# Side-chain swaps in a minibinder against a Sphingobacterium monooxygenase

The target was an antibiotic biosynthesis monooxygenase from Sphingobacterium, or possibly one domain of it. The site was a mostly helical surface, bordered by a loop and a strand.

Target sequence: MVLEVVKLTVKEGQQENFERDYKIAAQYISASKGYIRHSIHKSLEKSNEYIQFVEWENLEDHTVTFFESELFQEWAKLLHHYYDPMPTVEHYDTANILG

Starting minibinder, 94 residues: MSFVEKIIEALKKLGKDYPDAFKLAIDIVKKVPPEELEEPESEEELKEVARRIRKAGRKEYGLLSPKFSKFNYAMVELVEYLKEELRERLKAKQ

A model of the two together, with the target as the first chain:
Amino acid sequence: MVLEVVKLTVKEGQQENFERDYKIAAQYISASKGYIRHSIHKSLEKSNEYIQFVEWENLEDHTVTFFESELFQEWAKLLHHYYDPMPTVEHYDTANILG
Amino acid sequence: MSFVEKIIEALKKLGKDYPDAFKLAIDIVKKVPPEELEEPESEEELKEVARRIRKAGRKEYGLLSPKFSKFNYAMVELVEYLKEELRERLKAKQ
Repeated sequence: MVLEVVKLTVKEGQQENFERDYKIAAQYISASKGYIRHSIHKSLEKSNEYIQFVEWENLEDHTVTFFESELFQEWAKLLHHYYDPMPTVEHYDTANILG
Repeated sequence: MSFVEKIIEALKKLGKDYPDAFKLAIDIVKKVPPEELEEPESEEELKEVARRIRKAGRKEYGLLSPKFSKFNYAMVELVEYLKEELRERLKAKQ
């Protein structure tokens, strides 16, 4: 199980439009093979920043299957134009190092 | 103009505001053997062309690289361009 983590910087003044479109786009990522759950949270310090968490069964469900899918095309068409800069995607093990 | 040249020109135009991401895609297109990148005549052929480019990108950049994320952003735009081109060609045949 893998945790995708993305910090999103949305173009200033576009936050309401982004949040509306994100609620629509969520159907595309949630229909993806290997998707488990996701959440997105607005920064308290910076009004145009968000952090997105997505849990996947396997790394390749995100980085291969989703990226090659029509679901990703629809997700990207709706959301990617809001970002400046383009976000960096990182992946973490969900295994807790505390046991 | 060859299909490969058409793709490279499209990526240059699409990437006007994000030249580093689209250069990553151009670099991969140049590495795929040209005989594997023939202009698609159907949605299925388009998906196969895109898959070949994406596979080459996975090999070159790796799944965990920030370059791979940027590459896939450029690939979204290229695939949308190719879909529109295919739709126009299929309309002309009907």

Nothing here was measured; every structure and outcome was computed.

In the starting model, the binder met the target mainly through helix 3, helix 4 and the loop between them. Each candidate was made by swapping residues in the best binder so far, the template.

## 1. N72W+V76W

On binder helix 4, N72 lay against target F67, while V76 touched target F72, Q73 and A76. With both changed to tryptophan, the template was predicted to remain by far the better binder. The candidate could not be placed reliably on the target. Two indoles were probably too bulky here, though neither could be blamed alone.

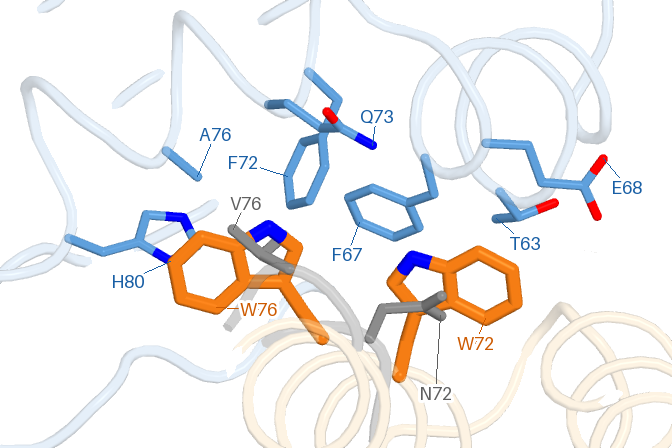
N72W+V76W near target F67, F72, Q73 and A76, with old side chains gray, new ones orange and target residues blue. In every panel, a dashed line is a polar contact in that particular model; only those that persist from model to model count as bonds in the text.

## 2. K83N

Farther along helix 4, K83 formed a salt bridge with target E70. Next to the template, the K83N candidate was predicted to bind worse. The shorter, neutral asparagine found no lasting partner, suggesting that the charge pair had been useful.

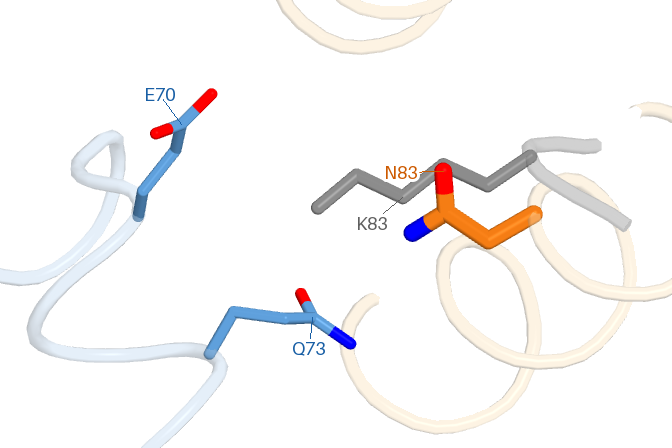
K83N with target E70 and Q73.

## 3. K47F

K47, on binder helix 3, only grazed target E70. With phenylalanine there, the complex was expected to be more stable, and this became the template. The ring lay against target E70 and Q73. Binder R51 also gained a salt bridge to target E68, and binder R54 settled against target F67, so the benefit may have come partly through these arginines.

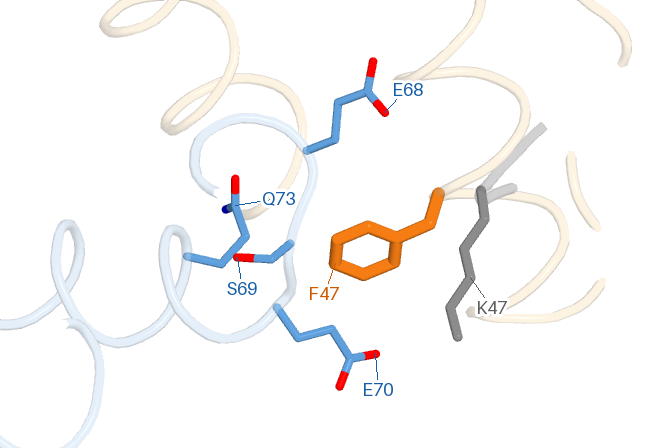
K47F with target E68, E70 and Q73.

## 4. E77D+E80D

On helix 4, E77 had no consistent partner and E80 hydrogen-bonded to target Q73. After both were shortened to aspartate, predicted affinity was about the same, and the template was kept. D77 hydrogen-bonded to target H80, while D80 traded target Q73 for a salt bridge with target K77. Gains and losses apparently balanced.

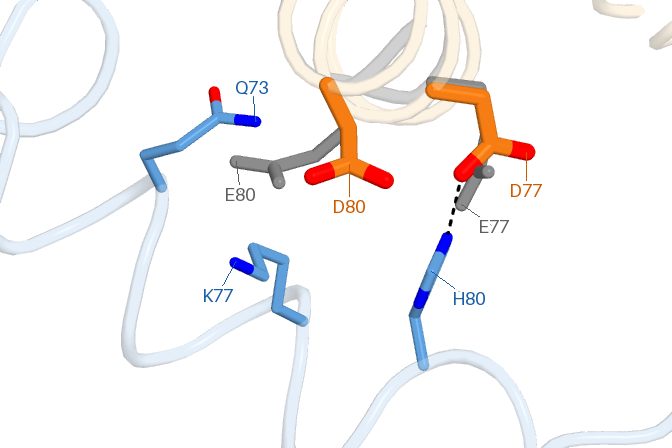
E77D+E80D with target Q73, K77 and H80.

## 5. E80D

This candidate shortened only E80, the hydrogen-bond partner of target Q73. The modelled complex held together far less tightly than the template's. D80 touched target K77 without a salt bridge, and binder R51 lost its bridge to target E68. The glutamate's reach seemed to matter, and the comparison implied that E77D had compensated in the previous candidate.

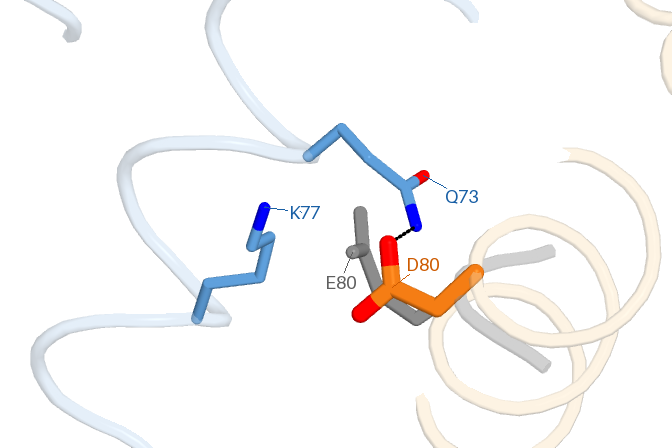
E80D with target Q73 and K77.

## 6. N72L

Binder N72 rested on target F67. With leucine in its place, the template was predicted to be much the stronger binder. L72 reached both F67 and F72 of the target, but binder R54 came off F67 and binder R51 lost its salt bridge. A greasier side chain looked suited to these rings, yet it may have disturbed the arginines.

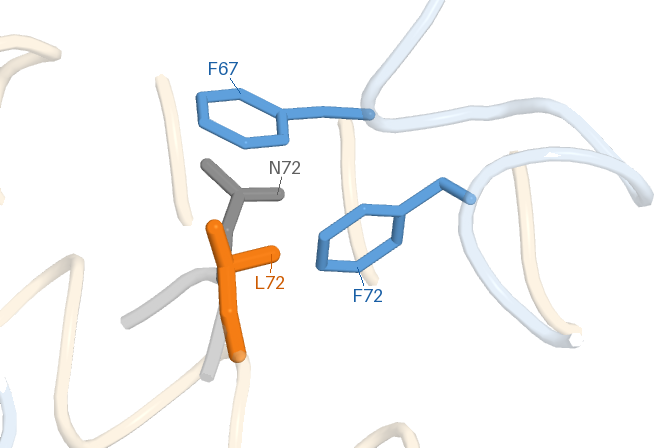
N72L with target F67 and F72.

## 7. K70L

K70, on helix 4, made no persistent contact with the target. Compared with the template, the K70L candidate was predicted to bind better, and it was carried forward. Leucine met target T88, plausibly adding a small nonpolar contact at the edge of the site.

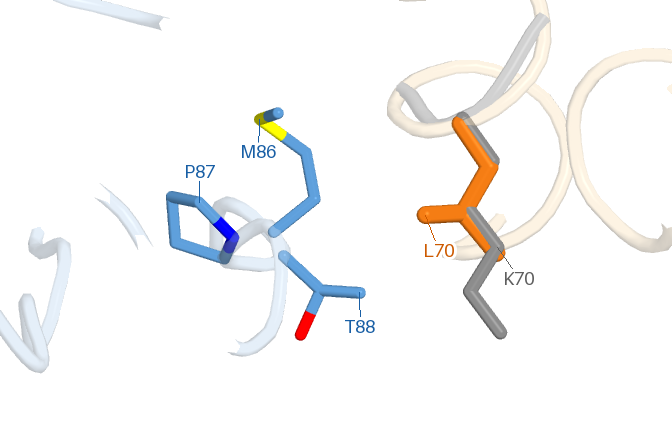
K70L with target M86, P87 and T88.

## 8. F47H

Binder F47 lay across target E70 and Q73. Given a histidine instead, the complex was computed to be less stable. H47 kept only the E70 contact, so the smaller, more polar ring probably covered this surface less well.

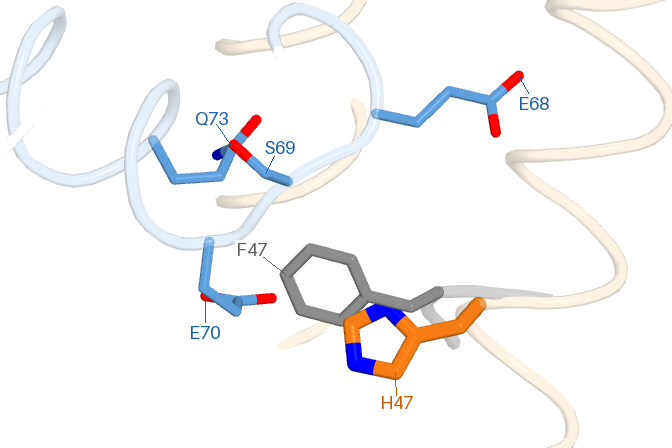
F47H with target E68, E70 and Q73.

## 9. F47K

Here the same ring, resting on target E70 and Q73, reverted to lysine. After the swap, predicted affinity was lower. Lysine scarcely reached E70, binder R51 let go of target E68, and binder R54 no longer lay against target F67. This mirrored candidate 3 and suggested that packing mattered more here than a positive charge near E70.

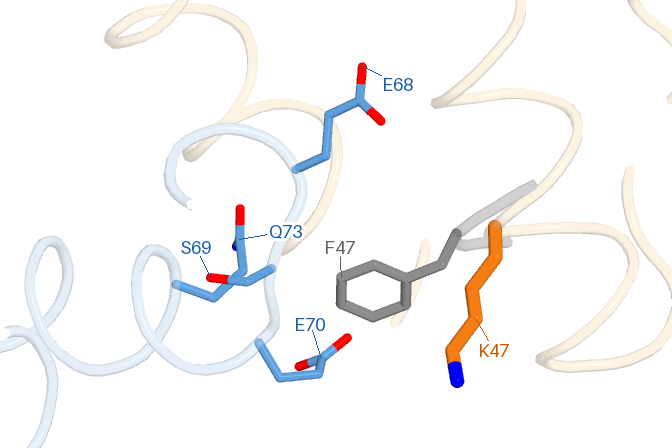
F47K with target E68, E70 and Q73.

## 10. S69D+V79M

On binder helix 4, S69 hydrogen-bonded to the backbone of target V89, and V79 touched target Q73. The candidate's complex was predicted to be about as tight as the template's, so neither swap was kept. Both new residues retained those contacts, and D69 added packing against target T88 and V89. Binder F47 and R54 lost their contacts with target Q73, perhaps offsetting any gain.

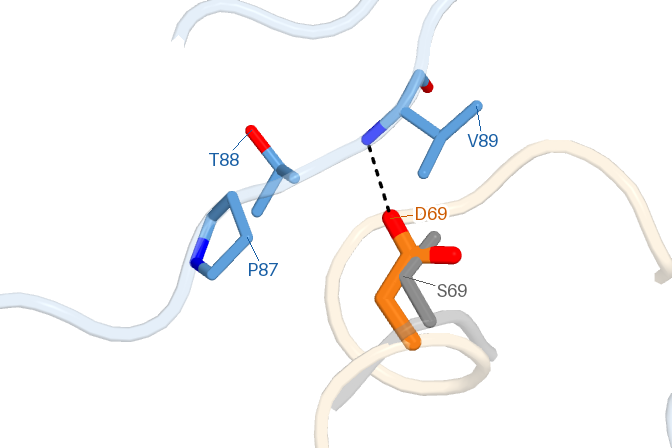
S69D with target P87, T88 and V89.

## 11. R54I

From helix 3, R54 lay against target F67 and E68 and hydrogen-bonded to the F67 backbone and to target Q73. With isoleucine there, the template stayed far ahead in predicted binding. I54 kept only the E68 contact, and binder R51 lost its salt bridge. A short, branched hydrocarbon presumably could replace neither arginine's reach nor its hydrogen bonds.

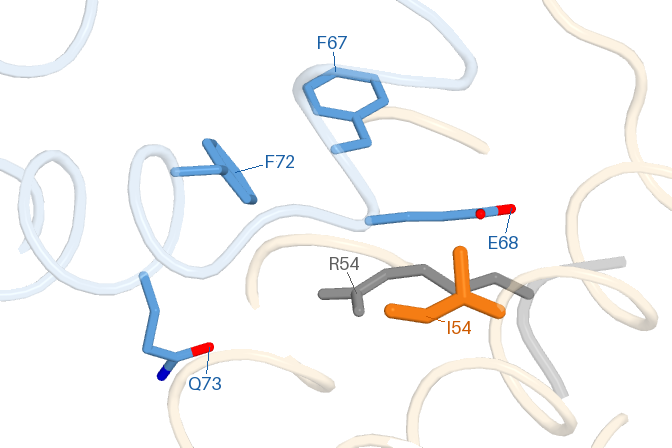
R54I with target F67, E68 and Q73.

## 12. S69Q+E80D

Binder S69 hydrogen-bonded to the target V89 backbone, and binder E80 to target Q73. Next to the template, this candidate was expected to bind worse. Q69 preserved its bond, but D80 merely brushed target Q73 and K77. Candidate 5 made E80D the likelier cause, although S69Q was never tried alone.

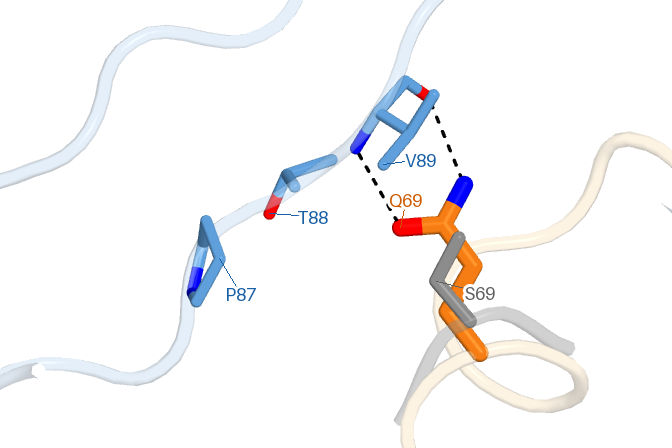
S69Q with target P87, T88 and V89.

## 13. R54D

This swap reversed the charge of the arginine that engaged target F67, E68 and Q73. Once the binder carried aspartate, the complex was predicted to be far less stable. No dependable binding geometry emerged. Lost reach and repulsion from target E68 were both plausible reasons.

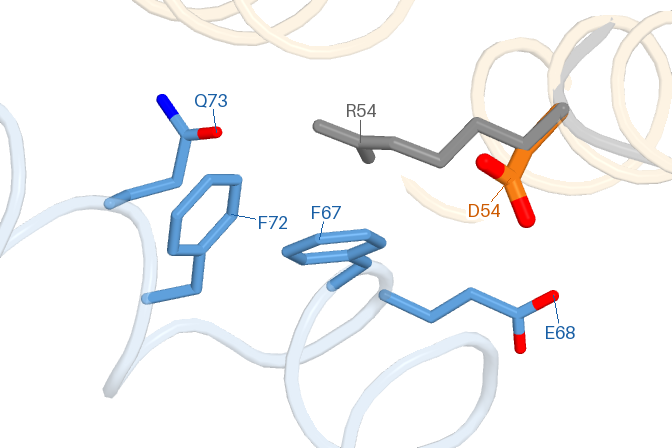
R54D laid onto the template's pose, with target F67, E68 and Q73.

## 14. R54L

Leucine next replaced R54, again opposite target F67, E68 and Q73. Afterwards, computed affinity was much lower. L54 touched only E68, binder R51 lost its salt bridge, and binder V76 and E80 lost their hydrogen bonds to target Q73. The disturbance appeared to spread to helix 4.

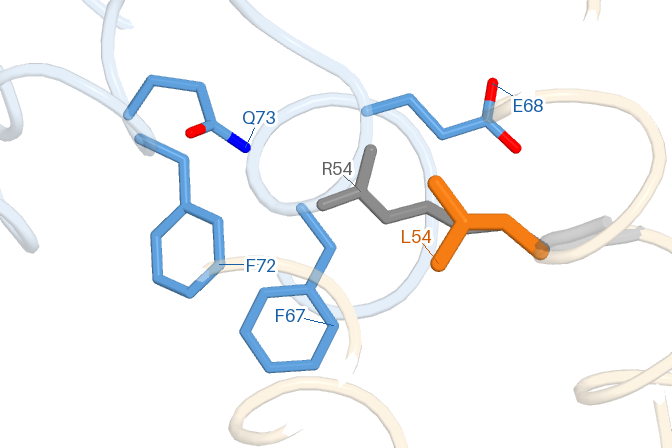
R54L with target F67, E68 and Q73.

## 15. F68W+S69I

Early in binder helix 4, F68 touched target T63 and F67, and S69 bonded to the target V89 backbone. The modelled complex was tighter than the template's, and both swaps were carried forward. W68 kept its packing and added a hydrogen bond to the target T63 backbone, which an indole NH can donate and a phenyl ring cannot. I69 gave up serine's bond to lie against target F67 and V89. Either or both could explain the gain, which came even though binder R54 lost its bond to target Q73.

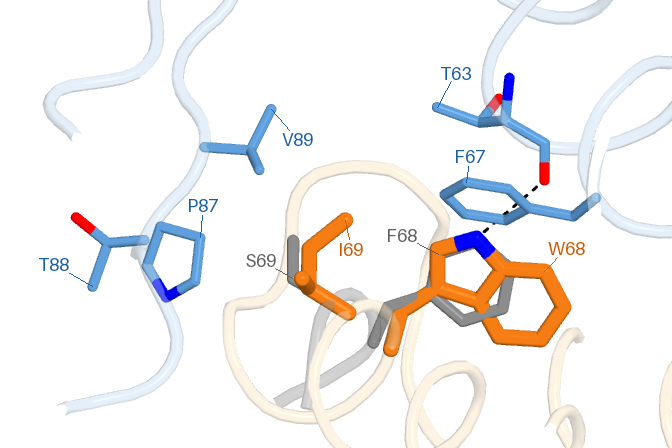
F68W+S69I with target T63, F67 and V89.

## 16. R54K

In this template, R54 still touched target F67 and E68 and bonded to the F67 backbone. With lysine substituted, the template was predicted to be the better binder by a wide margin. K54 retained the charge, the backbone bond and the E68 contact, but no longer packed against F67. Arginine's broad, flat guanidinium group seemed to offer something beyond charge.

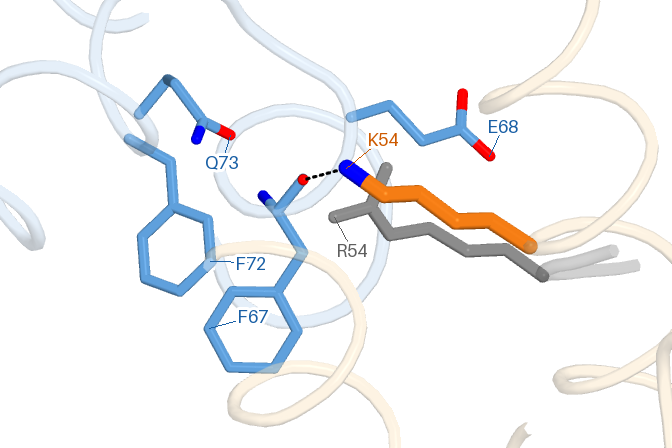
R54K with target F67, E68 and Q73.

## 17. L63T

In the binder's connecting loop, L63 touched target T63 and V64. The L63T candidate was predicted to bind about as well as the template, which was retained. The threonine kept only its contact with target T63, suggesting that this position tolerated a smaller, more polar residue.

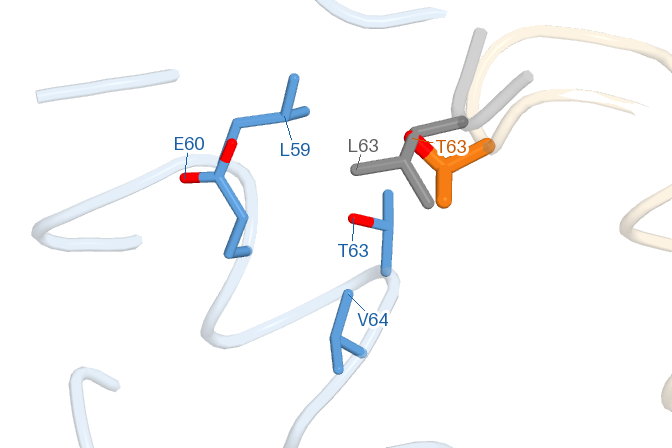
L63T with target L59, E60, T63 and V64.

## 18. R54W+N72I

Binder R54 and N72 both touched target F67, and R54 also met target E68. With both swaps, the complex was expected to be less stable. W54 kept only E68, I72 touched target F67 and F72, and the hydrogen bonds from helix 4 to target Q73 disappeared. The drop was milder than for earlier single swaps at either position, which the contacts did not explain.

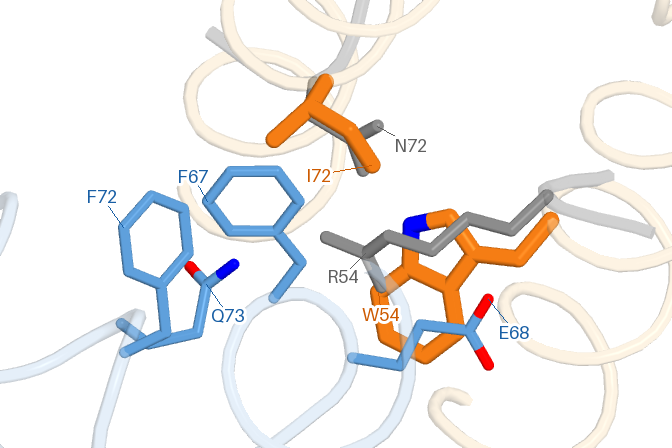
R54W+N72I with target F67, E68, F72 and Q73.

## The best design and what the predictions favored

Candidate 15 was the best overall. It carried K47F+F68W+S69I+K70L and was predicted to bind far better than the starting design, with a confidently modelled interface.

Final sequence: MSFVEKIIEALKKLGKDYPDAFKLAIDIVKKVPPEELEEPESEEELFEVARRIRKAGRKEYGLLSPKWILFNYAMVELVEYLKEELRERLKAKQ

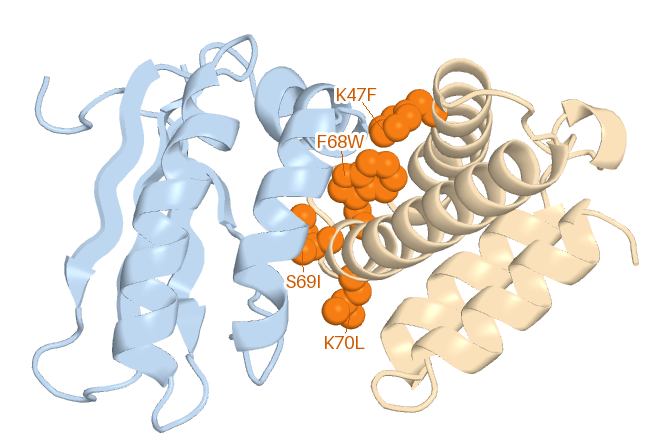
The whole final complex, with the target pale blue, the binder pale orange and side chains that differ from the start as orange spheres.

The predictions favored a binder that surrounded target F67 and met target E68 with positive charge. On helix 3, that meant arginine at 54 above all, flanked by the R51 and R58 salt bridges, with phenylalanine at 47 covering target E70 and Q73.

On helix 4, they favored tryptophan at 68 together with isoleucine at 69, the modest asparagine at 72, and a glutamate at 80 long enough to reach target Q73. Leucine at 70 and lysine at 83 were also preferred, although neither held a steady contact in the final model. Binder L63, L64, Y73, V76 and V79 supplied further packing, with some latitude at 63 and 79.

The predictions argued against replacing R54, even with lysine, putting larger hydrophobic residues at 72, using histidine or lysine at 47, and shortening E80 without the accompanying E77D.